Antibody substitutions on an archaeal DNA polymerase beta domain protein

The surface this antibody Fv covers combines a helical face bearing an exposed tryptophan, an acidic patch on and beside neighbouring strands, and a cluster of aromatic side chains. It belongs to the target, a DNA polymerase beta domain protein region from Archaea. All structures and binding effects here are model predictions, and experiments might show something different.

Target sequence: MEIVLSTAREIDPESEVYIFGSVAEGRSLPSSDIDILIVTEKDAAEILPKLWERGVKTPFEIHVVKKNALEIYRRKTKLIKAEDYLATSKIPLAPS

Starting antibody: VH: QVQLQESGPGLVAPSQSLSITCTVSGFSLTFRIINWVRQPPGKGLEWLGMILVSESARYNSALKSRLSISKDNSKSQVFLKMNSLHTDDTARYYCAREFNDLLLYWGQGTTVTVSS VL: DIVLTQSPASLSASVGETVTITCRASGNLNALLAWYQQKQGKSPQLLVYYINRLEDGVPSRFSGSGSGTQYSLKINSLQPDDFGSYYCQHYDKTVTFGGGTKLEIK

Computed backbone of the complex, before any changes:
């Protein structure tokens, strides 16, 4: 997840990354795909190969869309921002 | 288990319309892109088009004027319609699901023969 | 509009031989090239993606290579199960297939 967020922002600093589907709804199974939405004006061709190079493949299913498509997803599913998911899903270690 | 299954008319007369249904199971259709590909007997694969999450479609530019792709997410069905059939439209018709822009999951295909 | 030209169109080979199939593109593919295998009477199956990455379950005797406009699929030590047709594919906003290469048993 952190790799997806950092890679998207490296390619497009204005990009937004969301988690959706069964993981975002808290009903995922061990065999469930992990649905990730990357909102960017860049093409999927600039993003997906780079993610793959950095180890992002099955079970991660990456959806690359432009800003005008975000509302379609918002109307149909719960979206959790990647940074919010990372902040709530991690137990912070005390800095030494 | 991801499955796709095409169902079509088998035999259709020239100048009429073709309708094929792709029924999917093992995943939710809502956020998935489904492609249509055909293969005439003894020939190669020809991409026909795709239905997007937005429910708009993209088409092979050579066939666009005759094609219509739509879906019903609640029924887990994708529909291909082709008008003004010619005998050259005789082919096996496949639907396929994308995974990270790759056509990873294919149906078995259905054969459509366009003949008098 | 990208055009993919495969060669040869057909090829006869024996079990145990090594074969190479080529795919030439009319423009830069930006690494977005895949190979599909289709056995007689079956649906196509993804074999290779991003030029040289094997799909899960594909034997290591398959390998992809290439850059820019020239790409190849190599099959070492052919097995009976490898005979069939092979297609290169470029994927962008739309999909383009090569014309195919039919690999037959000699």
């Amino acid at each position: 997840m952190e790799i997806v967020l950092s890679t998207a922002r490296e390619i497009d600093p204005e990009s937004e990354v969301y988690i959706f589907g069964s993981v975002a709804e808290g009903r995922s199974l061990p065999s469930s795909d992990i649905d990730i939405l990357i909102v960017t004006e860049k093409d999927a061709a600039e993003i997906l190969p780079k993610l793959w190079e950095r180890g992002v493949k099955t079970p991660f299913e990456i959806h690359v869309v432009k800003k005008n498509a975000l509302e379609i997803y918002r109307r149909k599913t719960k979206l959790i921002k990647a940074e919010d998911y990372l902040a709530t899903s991690k137990i912070p270690l005390a800095p030494s | 288990q991801v499955q796709l299954q095409e169902s079509g008319p088998g035999l259709v007369a020239p100048s009429q319309s073709l309708s094929i249904t792709c029924t999917v199971s093992g995943f939710s259709l809502t956020f998935r892109i489904i492609n249509w590909v055909r293969q005439p007997p003894g020939k190669g694969l020809e991409w026909l088009g795709m239905i997007l999450v937005s429910e708009s479609a993209r088409y092979n530019s050579a066939l666009k004027s005759r094609l219509s792709i739509s879906k019903d997410n609640s029924k887990s069905q994708v529909f291909l319609k082709m008008n003004s059939l010619h005998t050259d439209d005789t082919a096996r018709y496949y639907c396929a699901r994308e995974f990270n822009d790759l056509l990873l999951y294919w149906g078995q295909g259905t054969t459509v023969t366009v003949s008098s | 509009d990208i055009v993919l030209t495969q060669s040869p169109a057909s090829l006869s080979a024996s079990v145990g031989e090594t074969v190479t199939i080529t795919c030439r593109a009319s423009g830069n593919l930006n690494a977005l090239l895949a190979w599909y295998q289709q056995k007689q009477g079956k649906s196509p199956q993804l074999l290779v993606y991003y030029i040289n990455r094997l799909e899960d379950g594909v034997p290591s005797r398959f390998s992809g290579s290439g850059s820019g406009t020239q790409y190849s699929l190599k099959i070492n030590s052919l097995q009976p199960d490898d005979f069939g047709s092979y297609y290169c594919q470029h994927y962008d906003k739309t999909v383009t297939f090569g014309g195919g290469t039919k690999l037959e048993i000699k």

H: and L: mark the antibody's heavy and light chains, and residues without a prefix are the target's. Numbering runs sequentially along each chain and follows no antibody scheme. Each variant is made from, and compared with, the best design so far, called the parent.

1. Q: H:R97 in CDR-H3 forms salt bridges with D33 and E61. Is the interaction with the target likely to be reinforced by H:R97→M? A: No, it is likely undermined severely, and the parent stays. The variant has no reliable modelled pose. Methionine is long but uncharged, so the acidic patch probably loses an essential partner.

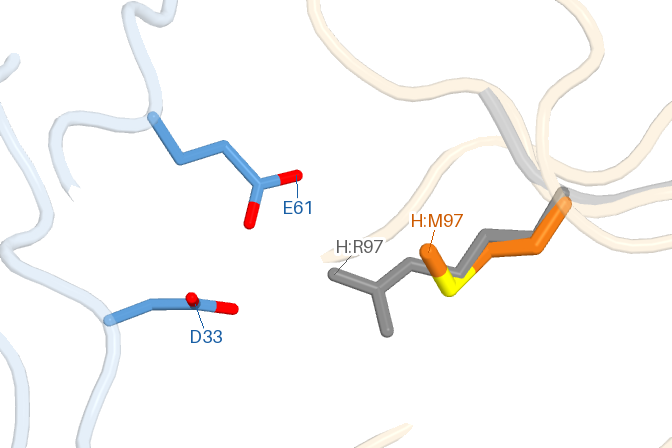
H:R97→M, laid onto the parent's pose near D33 and E61, with the old side chain gray, the new one orange and target residues blue. Dashes in these pictures mark polar contacts in a single prediction; the text goes by what most predictions agree on, which may be fewer bonds.

2. Q: In CDR-L2, L:Y50 rests against P49 and W52, and L:R53 against W52. True or false: the L:Y50→R + L:R53→L variant is predicted to bind less tightly than the parent. A: True, far less tightly, so it is dropped. Its placement on the target is uncertain. Losing an aromatic ring against proline and tryptophan is a plausible cause, but the substitutions cannot be judged separately.

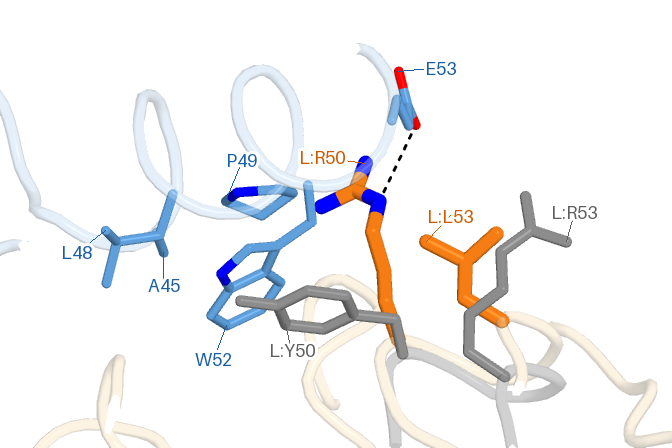
L:Y50→R + L:R53→L, with A45, L48, P49, W52 and E53.

3. Q: L:R53 lies against W52. If the parent acquired L:R53→K alone, which way would predicted binding move? A: Probably nowhere, and the parent is retained. Lysine also lies against W52, suggesting that this contact does not need arginine's guanidinium group.

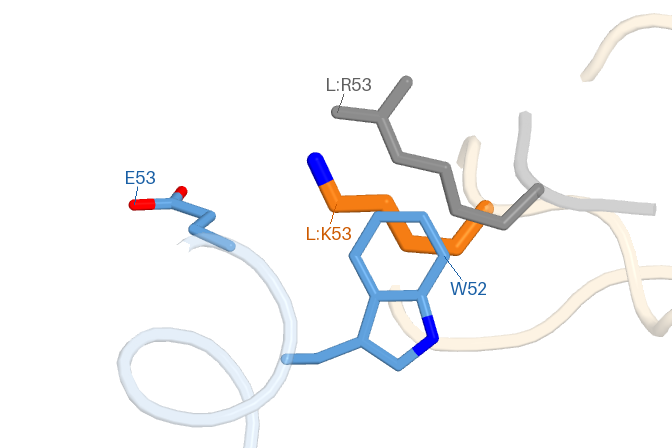
L:R53→K beside W52 and E53.

4. Q: H:N100 in CDR-H3 hydrogen-bonds to the backbone of F60 and I62. Does H:N100→M make the binder stickier in the model? A: No, less sticky, and it is not kept. Methionine touches L48, W52 and I62, while H:F99 gains W52 and loses T58. The backbone hydrogen bonds disappear, and greasy contact apparently cannot replace a short amide matched to a strand edge.

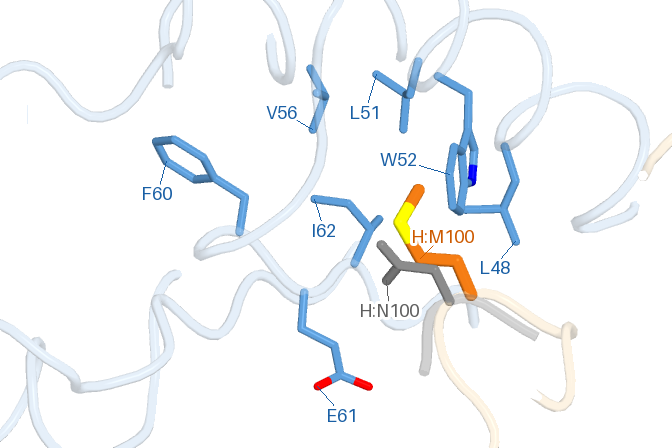
H:N100→M among L48, L51, W52, V56, F60, E61 and I62.

5. Q: H:F99 in CDR-H3 presses against T58 and E61. Is H:F99→G likely to reinforce the interaction? A: No, it likely undermines it, so the parent stands. No dependable pose emerges. Glycine removes the ring's packing surface and may also loosen the loop that carries H:R97 and H:N100.

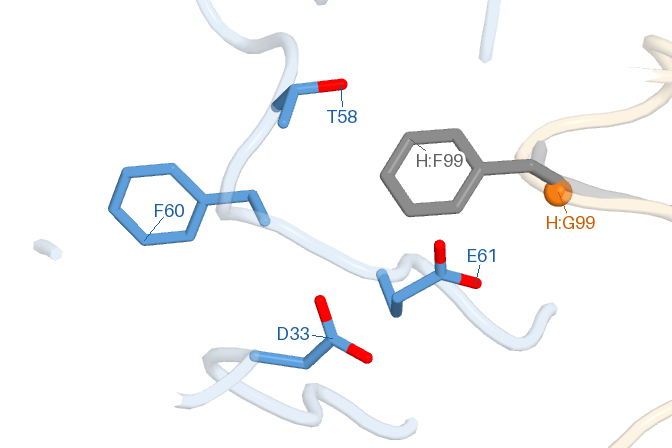
H:F99→G, with D33, T58, F60 and E61.

6. Q: In CDR-L2, L:N52 has no lasting target contact and L:R53 touches W52. True or false: L:N52→R + L:R53→H is expected to bind less tightly than the parent. A: False; predicted binding is roughly equal, and neither is adopted. The new arginine finds no stable partner, and histidine keeps the W52 contact, which may be why little changes.

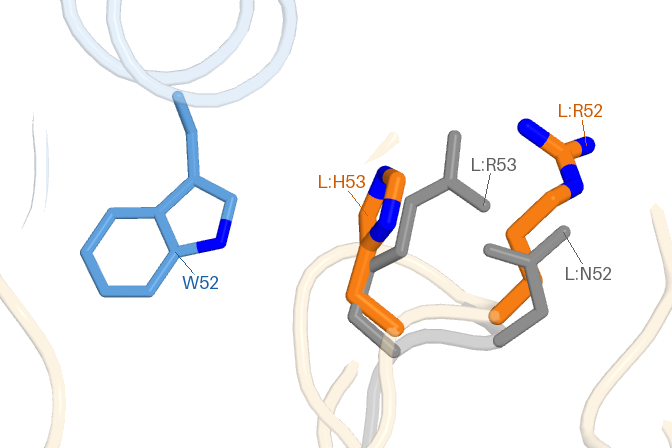
L:N52→R + L:R53→H near W52.

7. Q: H:R32 in CDR-H1 forms salt bridges with D35 and E61, and framework residue L:Y49 lies against W52 and hydrogen-bonds to it. Where would H:R32→Y + L:Y49→M send predicted binding? A: Sharply downward, most likely, and the pair is discarded. The model cannot place this variant with confidence. Removing a positive charge from the acidic patch is a reasonable suspect, though the light-chain substitution could contribute.

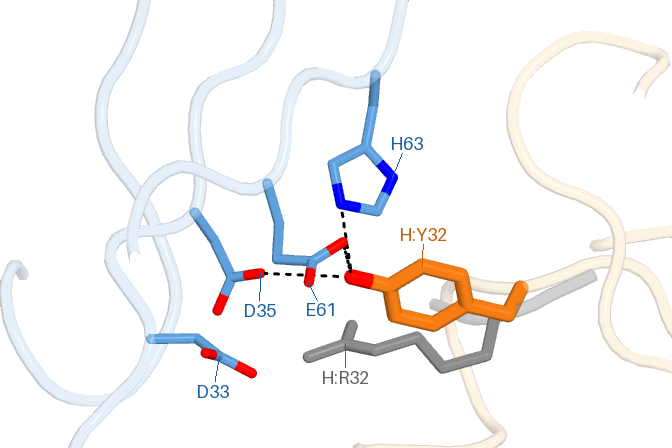
H:R32→Y, with D33, D35, E61 and H63.

8. Q: The amide of H:N100 bonds to the F60 and I62 backbone. Does H:N100→E make the binder stickier in the model? A: No, much less sticky, and the parent remains. There is no trustworthy pose to inspect. Glutamate is longer, cannot donate hydrogen bonds from its charged side chain and would bring negative charge near E61, any of which could spoil the fit.

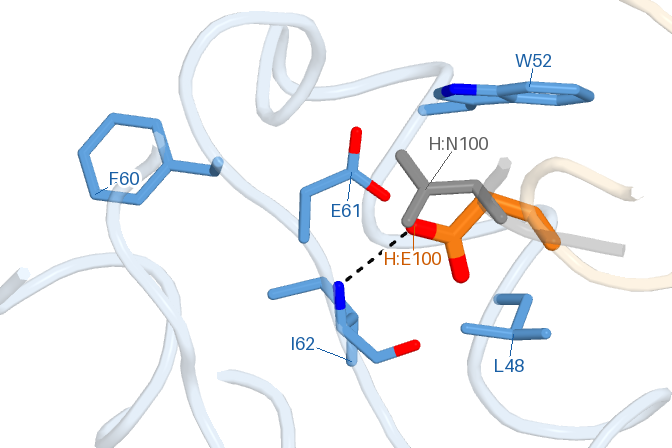
H:N100→E, with L48, W52, F60, E61 and I62.

9. Q: L:R53 contacts W52. Is the interaction likely to be reinforced by L:R53→W? A: No, it is likely left as is, and the parent is unchanged. Tryptophan touches E53 as well as W52, to no evident benefit. With lysine and histidine also tolerated, this position appears undemanding.

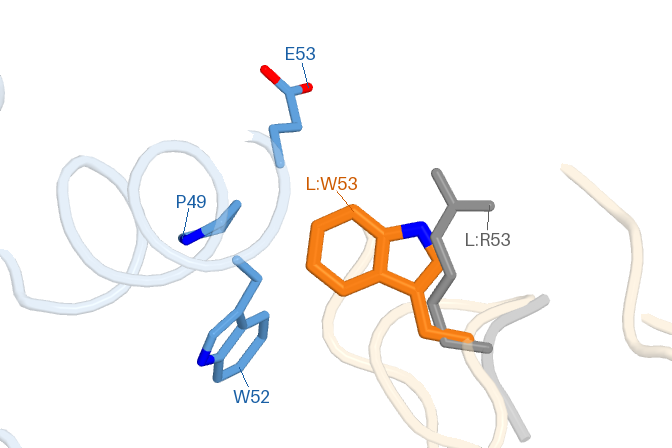
L:R53→W next to P49, W52 and E53.

10. Q: H:E98 in CDR-H3 only grazes E61. True or false: H:E98→L is predicted to bind less tightly than the parent. A: False; it is predicted to bind more tightly and becomes the parent. Leucine also just brushes E61, so direct contacts do not explain the gain. Removing a negative charge near the acidic patch may reduce repulsion, or leucine may help the loop hold its shape.

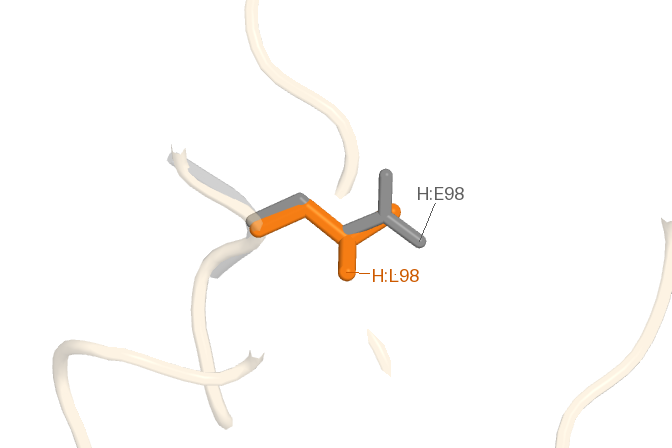
H:E98→L, with no target residue close enough to be drawn.

11. Q: H:S54 in CDR-H2 skims I72, while in the current parent L:R53 touches W52 and forms a salt bridge with E53. Which way would H:S54→D + L:R53→K move predicted binding? A: Upward, most likely, and both are carried forward. Aspartate still only skims I72, and lysine makes faint contact with W52 and E53. H:F99 gains F60 and H:L102 gains W52, while the H:E55 salt bridge to K76 and the L:Y49 hydrogen bond to W52 are lost. These mixed shifts give no clear explanation. L:R53→K was neutral on an earlier parent, but H:S54→D is not tested alone, so the credit belongs to the pair.

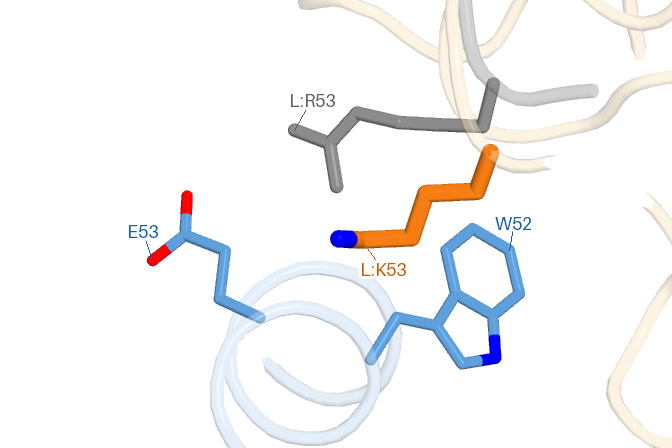
L:R53→K, with W52 and E53.

12. Q: H:N100 still hydrogen-bonds to the F60 and I62 backbone. Does H:N100→W make the binder stickier in the model? A: No, far less sticky, and it is set aside. Tryptophan reaches L48, L51, W52, V56, K57 and I62 and keeps the bond to F60, but not the one to I62. H:D101 leaves L48, although H:R32 gains a salt bridge with D33 and H:D54 settles against I72. As with methionine and glutamate, a larger side chain seems unable to reproduce asparagine's fit to the backbone.

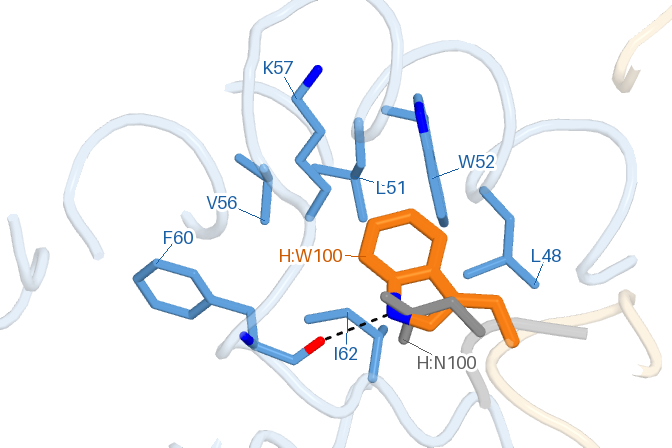
H:N100→W among L48, L51, W52, V56, K57, F60 and I62.

13. Q: H:D101 in CDR-H3 sits against L48. Is H:D101→Q likely to reinforce the interaction? A: No, the interaction is likely weakened, so aspartate stays. Glutamine keeps the L48 contact, but H:L102 loses W52. The contacts explain little; the shorter, charged side chain may support the loop's conformation better.

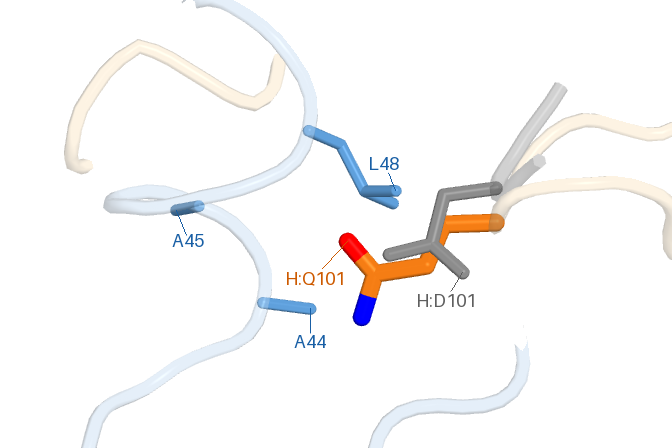
H:D101→Q beside A44, A45 and L48.

14. Q: H:F31 in CDR-H1 nestles among F20, Y73, K76 and T77, and its backbone hydrogen-bonds to H63. True or false: H:F31→Y is expected to bind less tightly than the parent. A: True, much less tightly, and it is not taken up. Tyrosine touches F20 and G21 but loses Y73, K76, T77 and the H63 bond. H:F99 also loses F60 and H:L102 loses W52. New contacts from H:R32 to D33, H:V53 to K76 and H:D54 to I72 evidently do not compensate. The added hydroxyl probably does not fit this largely hydrophobic pocket and displaces the ring.

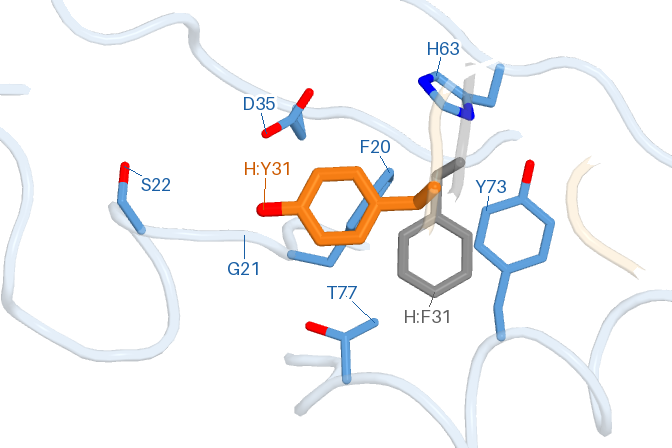
H:F31→Y, with F20, G21, S22, D35, H63, Y73 and T77.

15. Q: Framework residue L:Y49 now lies against W52 without a hydrogen bond. If the parent acquired L:Y49→G, which way would predicted binding move? A: Upward, most likely, and this variant becomes the parent. Glycine makes no lasting target contact, and H:L102 loses W52. However, H:R32 adds a salt bridge with D33, H:D54 meets I72 and H:N100 rests against I62. Removing the ring may let the antibody seat better, though the H:R32 and H:D54 contacts also appear in variants with weaker predicted binding and cannot be the whole explanation.

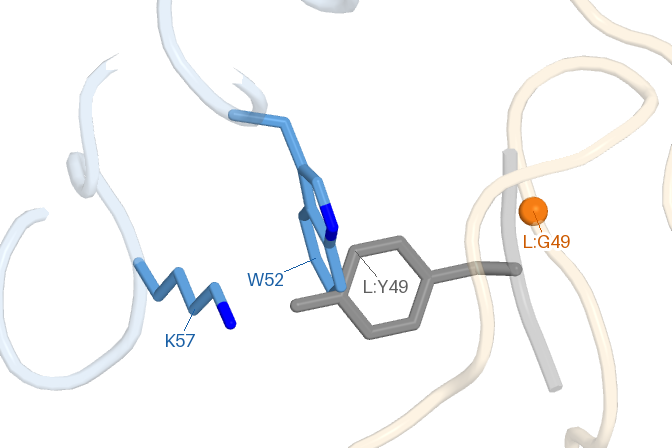
L:Y49→G near W52 and K57.

The best design overall carries H:S54→D + H:E98→L + L:Y49→G + L:R53→K. It is predicted to bind far better than the starting antibody, with a confidently modelled interface.

Final antibody: VH: QVQLQESGPGLVAPSQSLSITCTVSGFSLTFRIINWVRQPPGKGLEWLGMILVDESARYNSALKSRLSISKDNSKSQVFLKMNSLHTDDTARYYCARLFNDLLLYWGQGTTVTVSS VL: DIVLTQSPASLSASVGETVTITCRASGNLNALLAWYQQKQGKSPQLLVGYINKLEDGVPSRFSGSGSGTQYSLKINSLQPDDFGSYYCQHYDKTVTFGGGTKLEIK

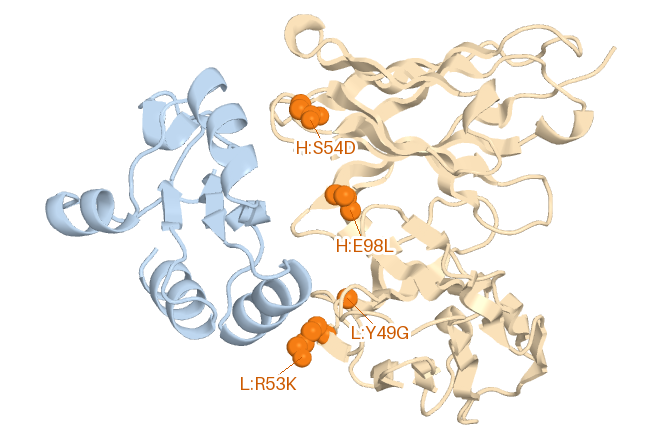
The whole final complex, with the target pale blue, the binder pale orange and side chains that differ from the start as orange spheres.

The predictions favor a binder that meets the acidic patch of D33, D35 and E61 with arginines at H:97 and H:32, the evidence being cleaner for H:97. Between them in space or close by, CDR-H3 does best with leucine rather than glutamate at H:98, an aromatic ring at H:99 over T58, F60 and E61, asparagine at H:100 for the F60 and I62 backbone, and aspartate at H:101 beside L48. The pocket of F20, Y73, K76 and T77 prefers phenylalanine to tyrosine at H:31, with H:V53 and H:D54 covering Y73 and I72.

On the helical face, the predictions favor keeping L:Y50 against L48, P49 and W52, although it is only changed as part of a pair, and leaving room at L:49. L:53 accepts varied side chains. In the final model its lysine pairs with E53, L:D56 pairs with K57, and L:N30 and L:L32 touch A45. The changes to avoid are removing positive charge from the acidic patch, stripping the ring from H:99, adding a hydroxyl at H:31 and trading the backbone hydrogen bonds of H:100 for bulk.